# Designing a Nanobody Against Peptidyl-tRNA Hydrolase: A Worked Example

The target is a bacterial peptidyl-tRNA hydrolase.

Target sequence: MKQVIVIRRDLKMRRGKEIAQGAHASMAALLQGATFEADGSVRVAVDPEARAWLQGAFTKIAVKVNSEEELLAVRDRAVAAGIPHALIQDAGRTEFHGVPTYTALAVGPASTERIDPVTGDLSLY

Starting nanobody (VHH), numbered sequentially along the chain: QVQLQESGGGLVQAGGSLRLSCAVSGIIVSDYSMYWYRQAPGKQRELVAIITRKDTELYADSAKGRFTISRDNTKNTVYLQMDNLKPEDTAVYYCNAQIKGDAYWGQGTQVTVSS

Folding the sequences together gives this model.
């Protein structure tokens, strides 16, 4: 089981920003459908592969793309494959001239076999 | 050098069929996942179909039940069989391969579906 973090290398984000965008994507892929309970707990429904990932090595792989077009194409492949994912849009206030910008995408968690048609041919970052 | 060349587009009446071909050189198509995308005028490019390295077929919702992706490894060619075509299928269709982080696109073939 793994999760793949896809980063826009072409944006040339500073290292801290890239890490934050990747972390945001990784967490959002699991938490975006969370239920916030009145008792202060947070409940997340996960499929068996996500459960196995959470209970295992918690593996994450970073890969890169060189354009918004490529990032959105990867997101579309995740949708077609039925793989959990989260696309991150930064508001653009600090680095992108006030323009909202897609910066990162998390794909999975899921099995390597199910993720490979989505990200398997992308370069490691 | 990786090259992709689409063919088989044209004008067809609604309810008709077309078969698109993507001739590939510079790689062995069975070693990679291969993709069909389309782009209608004024719209964003959208995924149509995927064939994986293990011959699993995946389809966008707009294509399910009507389109079939396949490949012929002896001809190093990827196909898109399009049945029950609708006017909303009118677009330029692109073949795509992703190889080690680089995207390779064909020039596209126009499909026009008249009512």
């Amino acid at each position: 089981m793994k999760q793949v973090i896809v980063i826009r290398r072409d944006l040339k984000m500073r290292r801290g920003k890239e890490i934050a965008q990747g972390a945001h994507a990784s967490m959002a892929a699991l938490l975006q459908g969370a239920t916030f309970e009145a008792d202060g707990s947070v409940r997340v429904a996960v499929d068996p592969e996500a459960r196995a990932w959470l209970q295992g090595a918690f593996t994450k792989i970073a890969v890169k793309v060189n354009s918004e077009e490529e990032l959105l194409a990867v997101r579309d492949r995740a949708v077609a494959a039925g793989i959990p994912h989260a696309l991150i849009q930064d508001a653009g206030r600090t680095e992108f001239h006030g323009v909202p910008t897609y910066t990162a995408l998390a794909v999975g968690p899921a099995s390597t076999e199910r993720i490979d048609p989505v990200t398997g041919d992308l370069s490691l970052y | 050098q990786v090259q992709l060349q689409e063919s088989g587009g044209g004008l067809v009446q609604a309810g008709g069929s077309l078969r698109l071909s993507c001739a590939v050189s510079g790689i062995i198509v069975s070693d990679y996942s291969m993709y069909w995308y389309r782009q209608a005028p004024g719209k964003q490019r959208e995924l149509v179909a995927i064939i994986t390295r293990k011959d699993t077929e995946l389809y966008a919702d707009s294509a399910k039940g009507r389109f079939t992706i396949s490949r012929d490894n002896t001809k190093n060619t990827v196909y898109l069989q399009m049945d029950n075509l609708k006017p909303e299928d009118t677009a330029v269709y692109y073949c795509n391969a992703q190889i080690k982080g680089d995207a390779y696109w064909g020039q596209g073939t126009q499909v026009t579906v008249s009512s």

Every structure here is a computed model, and whether a mutation strengthens or weakens binding is likewise a computational prediction that no experiment has tested.

## Round 1: R53S and Q98I

R53S shortens a charged residue in the binder's CDR2, and Q98I puts a hydrophobic side chain in place of a polar one in CDR3. Together they are predicted to bind more weakly than the starting design, which remains the template. In that design, R53 forms salt bridges with the target's D116 and D121, while Q98 only grazes E70, R77, D121 and L122. The model doesn't place the variant reliably, so its new contacts can't be read. Serine has no charge to offer the two aspartates, which may account for some of the loss, but the pair can't be separated.

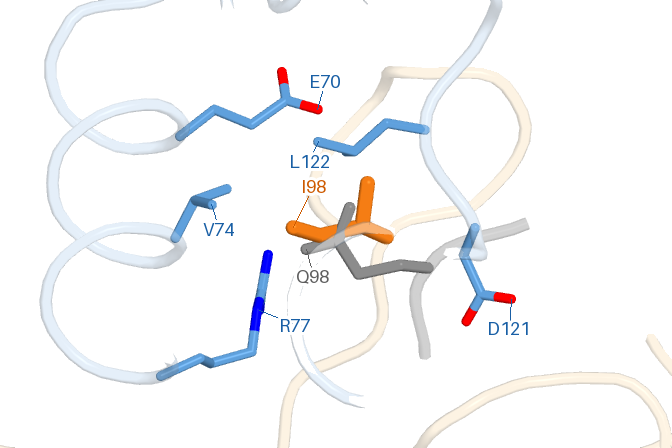
Close-up of Q98I, with the old side chain in gray, the new one in orange and the target's E70, V74, R77, D121 and L122 in blue. Each close-up shows one of several predicted models, with close polar atoms joined by dashes; the text goes by what most predictions agree on, which may be fewer bonds.

## Round 2: Q98I and K100E

Q98I appears again, now beside K100E, which reverses a charge in CDR3. Predicted binding is improved, and the double mutant becomes the new template. I98 now packs against the target's E70. K100 had paired through its backbone with D121 and S123, whereas E100 holds no lasting contact. The whole binder shifts: Y35 in CDR1 gives up the backbone of P117 but packs on A73 and hydrogen-bonds to R77, and S33 also reaches R77. In exchange, framework residue Y37 leaves A73 and R45 loses its salt bridge with E69. The new contacts around R77 plausibly outweigh those lost, though neither mutation can claim the gain alone.

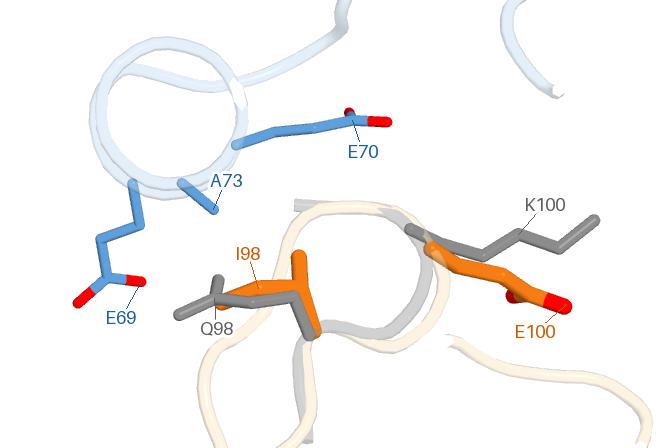
Close-up of Q98I and K100E near the target's E69, E70 and A73, with the old binder laid onto the new pose.

## Round 3: R53P and G101N

R53P places a rigid, uncharged residue in CDR2, and G101N gives a CDR3 glycine a side chain. The predicted affinity is much lower, so the template stands. There, R53 packs on the target's D121, and the backbone of G101 hydrogen-bonds to S67. No trustworthy pose emerges for the variant, which leaves the fate of both contacts unknown. One inference is that a side chain at 101 crowds a place that suits glycine, but the proline may be just as much to blame.

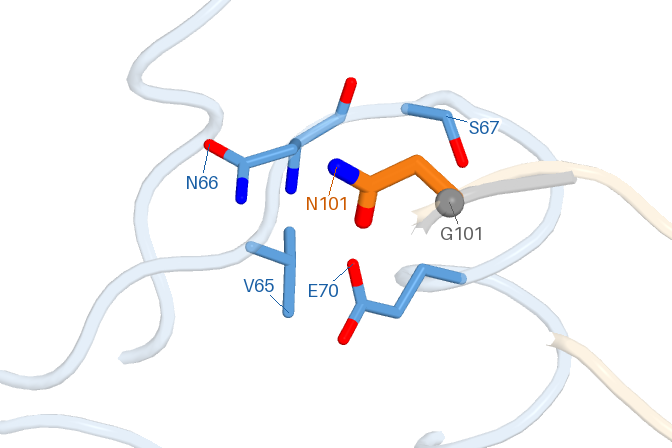
Close-up of G101N near the target's V65, N66, S67 and E70, with the variant laid onto the earlier design's pose.

## Round 4: Y59A and G101E

Y59A trims an aromatic residue in CDR2 to a methyl group, and G101E places a larger, negatively charged side chain at the CDR3 glycine. This pair, too, is predicted to impair binding severely, and the template is kept. Y59 makes only marginal contact with the target's A80, while G101 holds S67 through its backbone. The variant's placement is too uncertain to show what replaces them. Since Y59 has little contact to lose, the bulk and charge at 101 are the likelier cause, but this remains an inference from a double mutant.

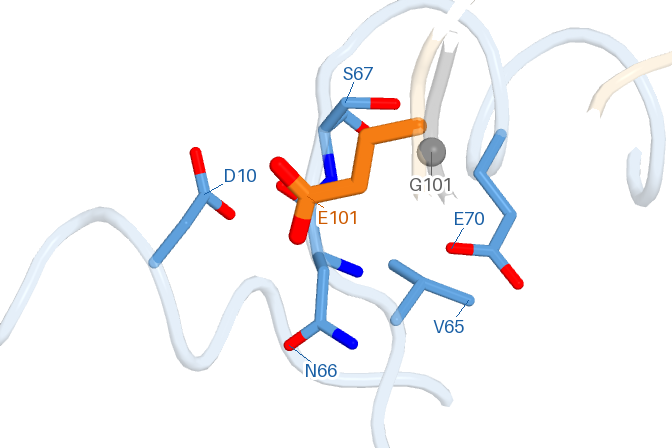
Close-up of G101E near the target's D10, V65, N66, S67 and E70, with the variant laid onto the earlier design's pose.

## Round 5: I98R

This single mutation replaces the CDR3 isoleucine with a long, positively charged arginine. It is predicted to bind far more weakly, and I98 stays in the template. I98 packs on the target's E70, an acidic residue that might seem to invite an arginine. The model offers no dependable pose in which such a pairing can be seen. The result suggests that the position favors a hydrophobic side chain over a charged one, even with an acid close by.

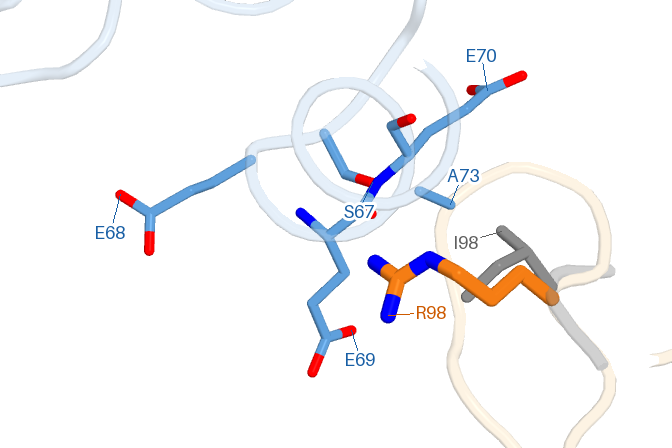
Close-up of I98R near the target's S67, E68, E69, E70 and A73, with the variant laid onto the earlier design's pose.

## Round 6: S33G and Y35R

Both mutations fall in CDR1: S33G removes a small polar side chain, and Y35R exchanges an aromatic residue for a charged one. Predicted binding is greatly reduced, and the template is unchanged. S33 hydrogen-bonds to the target's R77, and Y35 both packs on A73 and hydrogen-bonds to R77. How the variant sits can't be stated with confidence. Arginine lacks tyrosine's ring and carries the same charge as R77, so repulsion is a reasonable inference, with the loss of the serine perhaps adding to it.

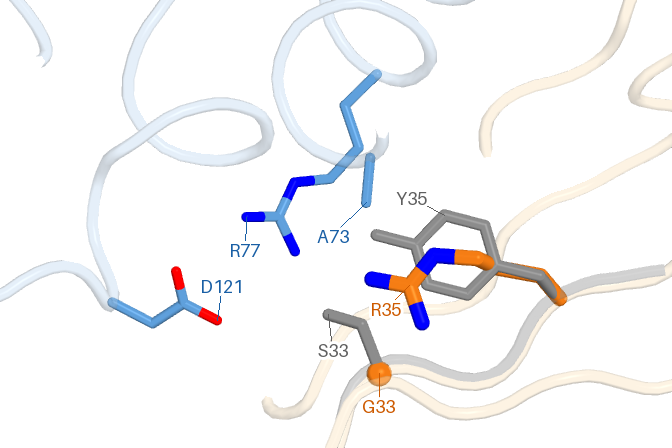
Close-up of Y35R and S33G near the target's A73, R77 and D121, with the variant laid onto the earlier design's pose.

## Round 7: I99R

I99R swaps a hydrophobic CDR3 residue for a charged one. It is predicted to bind more tightly and becomes the new template. I99 has no lasting contact with the target, and R99 merely brushes E70. The larger changes are among its neighbors. E100 now hydrogen-bonds to N66 and S123, and the backbone of G101 moves its hydrogen bond from S67 to E70. Meanwhile I98 loses its packing on E70, and A103 its packing on E69. A polar side chain probably suits this sparsely contacted position better than isoleucine does.

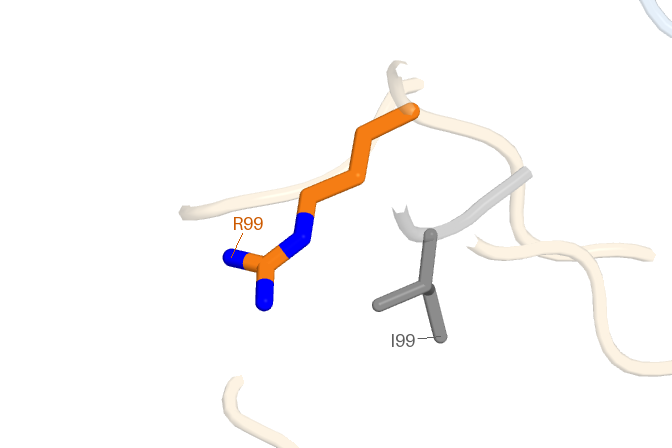
Close-up of I99R, with the old binder laid onto the new pose and no target residue close enough to be drawn.

## Round 8: Y35L and D102E

Y35L keeps a hydrophobic side chain in CDR1 but drops the ring and hydroxyl, while D102E lengthens an acidic residue in CDR3. The pair is predicted to bind far more weakly, so the template carries on. Y35 packs on the target's A73 and R77 and hydrogen-bonds to R77, whereas D102 only skims E70. The variant has no well-determined pose. Leucine can't form tyrosine's side-chain hydrogen bond, which probably matters more than one extra carbon at 102, though the two effects aren't isolated.

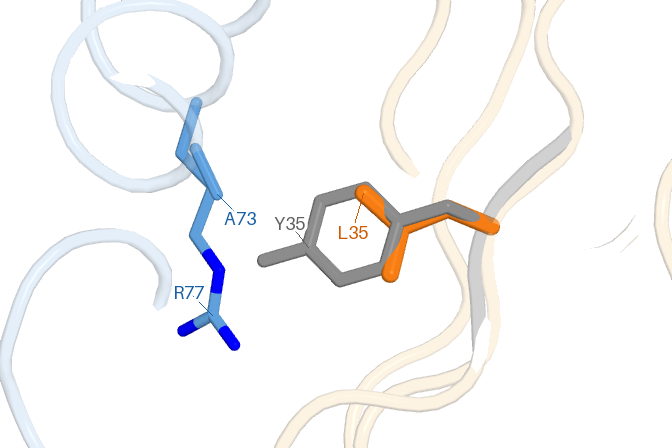
Close-up of Y35L near the target's A73 and R77, with the variant laid onto the earlier design's pose.

## Round 9: L58M and Y59L

Two neighbors in CDR2 change: L58M trades one hydrophobic side chain for a more flexible one, and Y59L replaces an aromatic residue with an aliphatic one. Predicted affinity is much lower, and neither mutation is adopted. L58 packs on the target's R77 and A81, while Y59 lies at the edge of A80. The variant can't be positioned with confidence. Both swaps keep the side chains hydrophobic, so the contacts don't explain why the penalty is so large, or which mutation causes it.

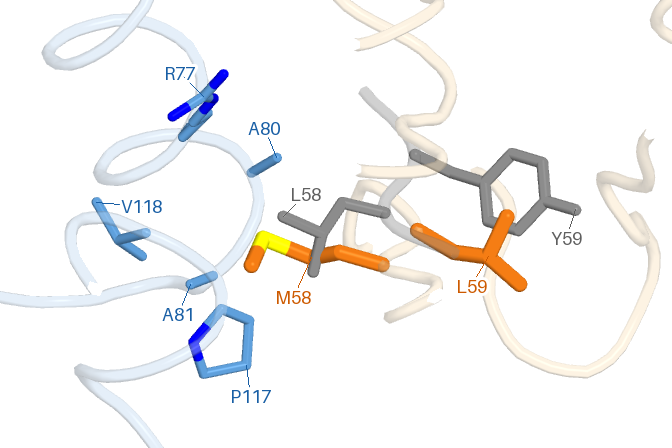
Close-up of L58M and Y59L near the target's R77, A80, A81, P117 and V118.

## Round 10: R99Q

R99Q removes the charge at this CDR3 position but keeps it polar. Predicted binding is essentially unchanged, and the template keeps R99. Like the arginine, Q99 touches the target only lightly, at E70 and D121. Around it, K54 gains a hydrogen bond to the backbone of G120, L58 packs on P117 and I98 returns to E70, while E100 loses its hydrogen bond to N66. These shifts seem to balance out, which suggests that a positive charge at 99 isn't essential.

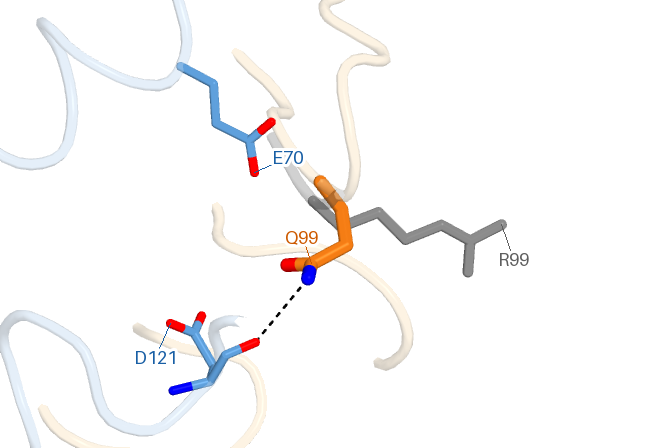
Close-up of R99Q near the target's E70 and D121.

## Round 11: D55G and A103S

D55G removes a charged side chain from CDR2, and A103S adds a hydroxyl in CDR3. The combination is predicted to improve binding and becomes the new template. Position 55 has no steady contact with the target before or after. At 103, alanine only grazes E69, whereas serine hydrogen-bonds to it. Elsewhere, Y35 gains a hydrogen bond to the backbone of A73, and I98 packs on both E69 and E70. The serine's new polar contact is the most visible reason for the gain, but a contribution from D55G can't be excluded.

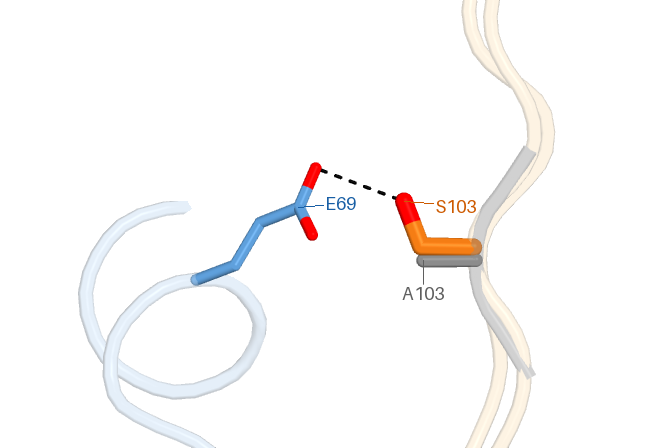
Close-up of A103S near the target's E69.

## Round 12: Y35E and R53K

Y35E puts an acid in place of the CDR1 tyrosine, and R53K exchanges one basic residue for another in CDR2. The predicted loss of binding is large, and the template holds. E35 does form a salt bridge with the target's R77, but tyrosine's packing on A73 and R77 and its hydrogen bond to the backbone of A73 are gone. K53 still packs on D121 without the salt bridge R53 made. T52 gains packing on P117, while S33 loses D121, L58 loses R77 and I98 loses E69. It appears that one salt bridge can't replace tyrosine's combination of ring and hydroxyl.

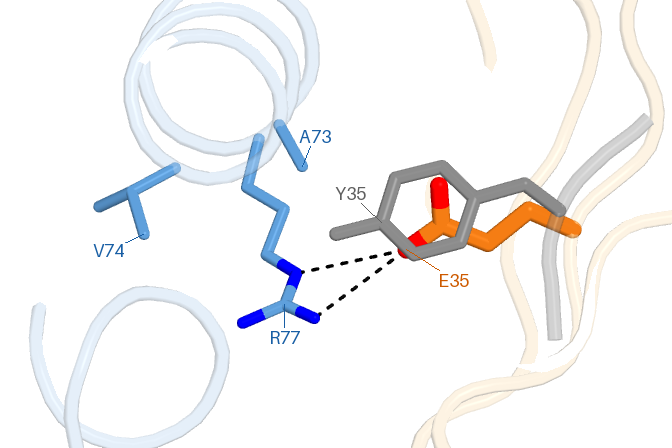
Close-up of Y35E near the target's A73, V74 and R77.

## Round 13: R53S

R53S returns, this time alone. It leaves predicted binding about the same, so the template retains R53. The arginine packs on the target's D121 and forms a salt bridge with it, and S53 scarcely reaches that residue. Losing a salt bridge at so little predicted cost suggests that this one adds little overall.

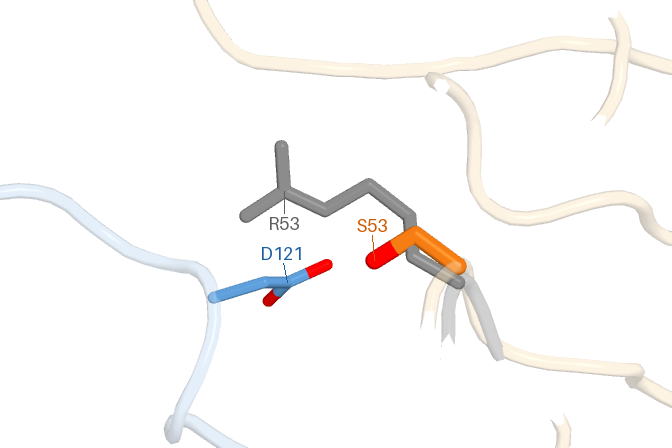
Close-up of R53S near the target's D121.

## Round 14: Y35T and G101N

Y35T keeps a hydroxyl in CDR1 but loses the aromatic ring, and G101N again adds a side chain to the CDR3 glycine. Together they are predicted to bind far more weakly, and the template is retained. T35 keeps no steady contact with the target, so the links to A73 and R77 disappear. N101 only skirts N66 and E70, without the backbone hydrogen bond that G101 makes to E70. L58 also stops packing on R77. Threonine is probably too small to do tyrosine's work, though G101N may share the blame.

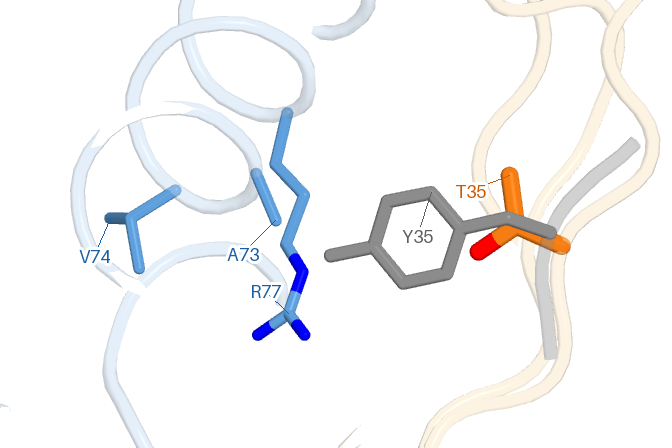
Close-up of Y35T near the target's A73, V74 and R77.

## Round 15: R53D and R99H

R53D reverses the charge at a CDR2 position, and R99H places a smaller ring-bearing side chain in CDR3. Binding is predicted to be weaker, and neither mutation enters the template. D53 sits close to the target's D121, where two negative charges should repel each other. H99, like R99, barely meets E70. Other contacts go too: Y35 with the backbone of A73, I98 with E69, and the salt bridge between E100 and K64. The clash of charges at 53 is the plainest explanation, but R99H isn't ruled out.

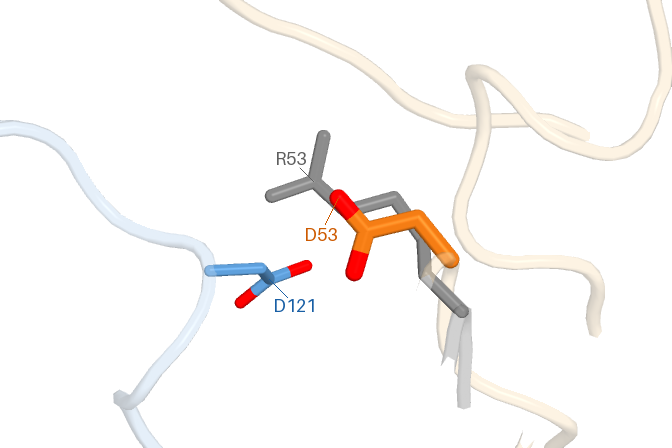
Close-up of R53D near the target's D121.

## Round 16: S33T

S33T adds a single methyl group to a CDR1 residue while keeping its hydroxyl. It is predicted to bind more tightly and replaces the template. S33 hydrogen-bonds to the target's R77 and D121, whereas T33 keeps only the bond to R77. The listed contacts therefore don't explain the gain.

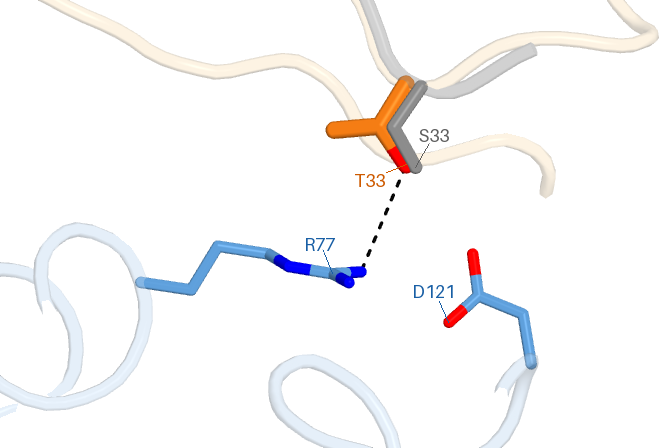
Close-up of S33T near the target's R77 and D121.

## The final design

The best design overall is the one from Round 16, which carries S33T, D55G, Q98I, I99R, K100E and A103S. Its predicted affinity is far higher than that of the starting nanobody.

Final sequence: QVQLQESGGGLVQAGGSLRLSCAVSGIIVSDYTMYWYRQAPGKQRELVAIITRKGTELYADSAKGRFTISRDNTKNTVYLQMDNLKPEDTAVYYCNAIREGDSYWGQGTQVTVSS

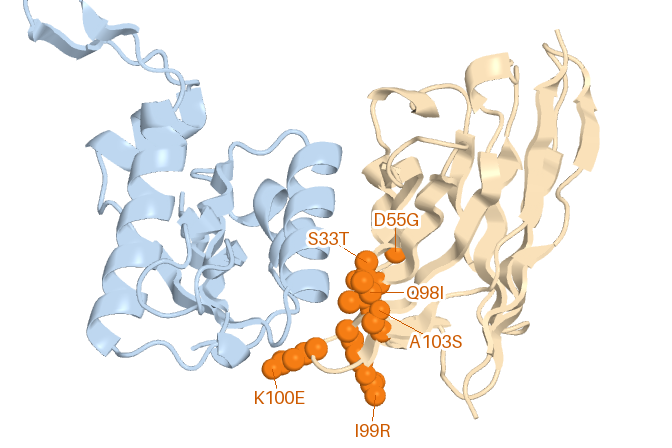
The whole final complex, with the target in pale blue, the binder in pale orange and the side chains that differ from the start as orange spheres.

## What this target wants from a binder

The predictions favor a binder centered on the target's R77 and the neighboring A73. Y35 serves both, by packing and by hydrogen bonding. Arginine, leucine, glutamate and threonine at 35 all came with large predicted losses, each alongside another mutation, so the case for tyrosine is strong but not isolated. Beside it, position 33 favors a small hydroxyl side chain, with threonine predicted to be better than serine.

Near the acidic pair E69 and E70, the predictions favor hydrophobic I98 over arginine, with S103 offering a hydrogen bond to E69. In the final model, E100 meets K64, N66 and S123, a polar patch that suits an acid, though K100E was tested only together with Q98I. G101 is best left as glycine, since every design with a side chain there did far worse, always with a second mutation present. L58 and Y59 also look best kept, although their roles were never separated.

Other positions are more forgiving. Position 99 accepts arginine or glutamine, both with little direct contact. At 53, serine does about as well as arginine, while an acid facing D121 is better avoided. The broader lesson is that opposite charges alone are a poor guide here: the predictions favor well-fitted aromatic, hydrophobic and small polar side chains over an added salt bridge.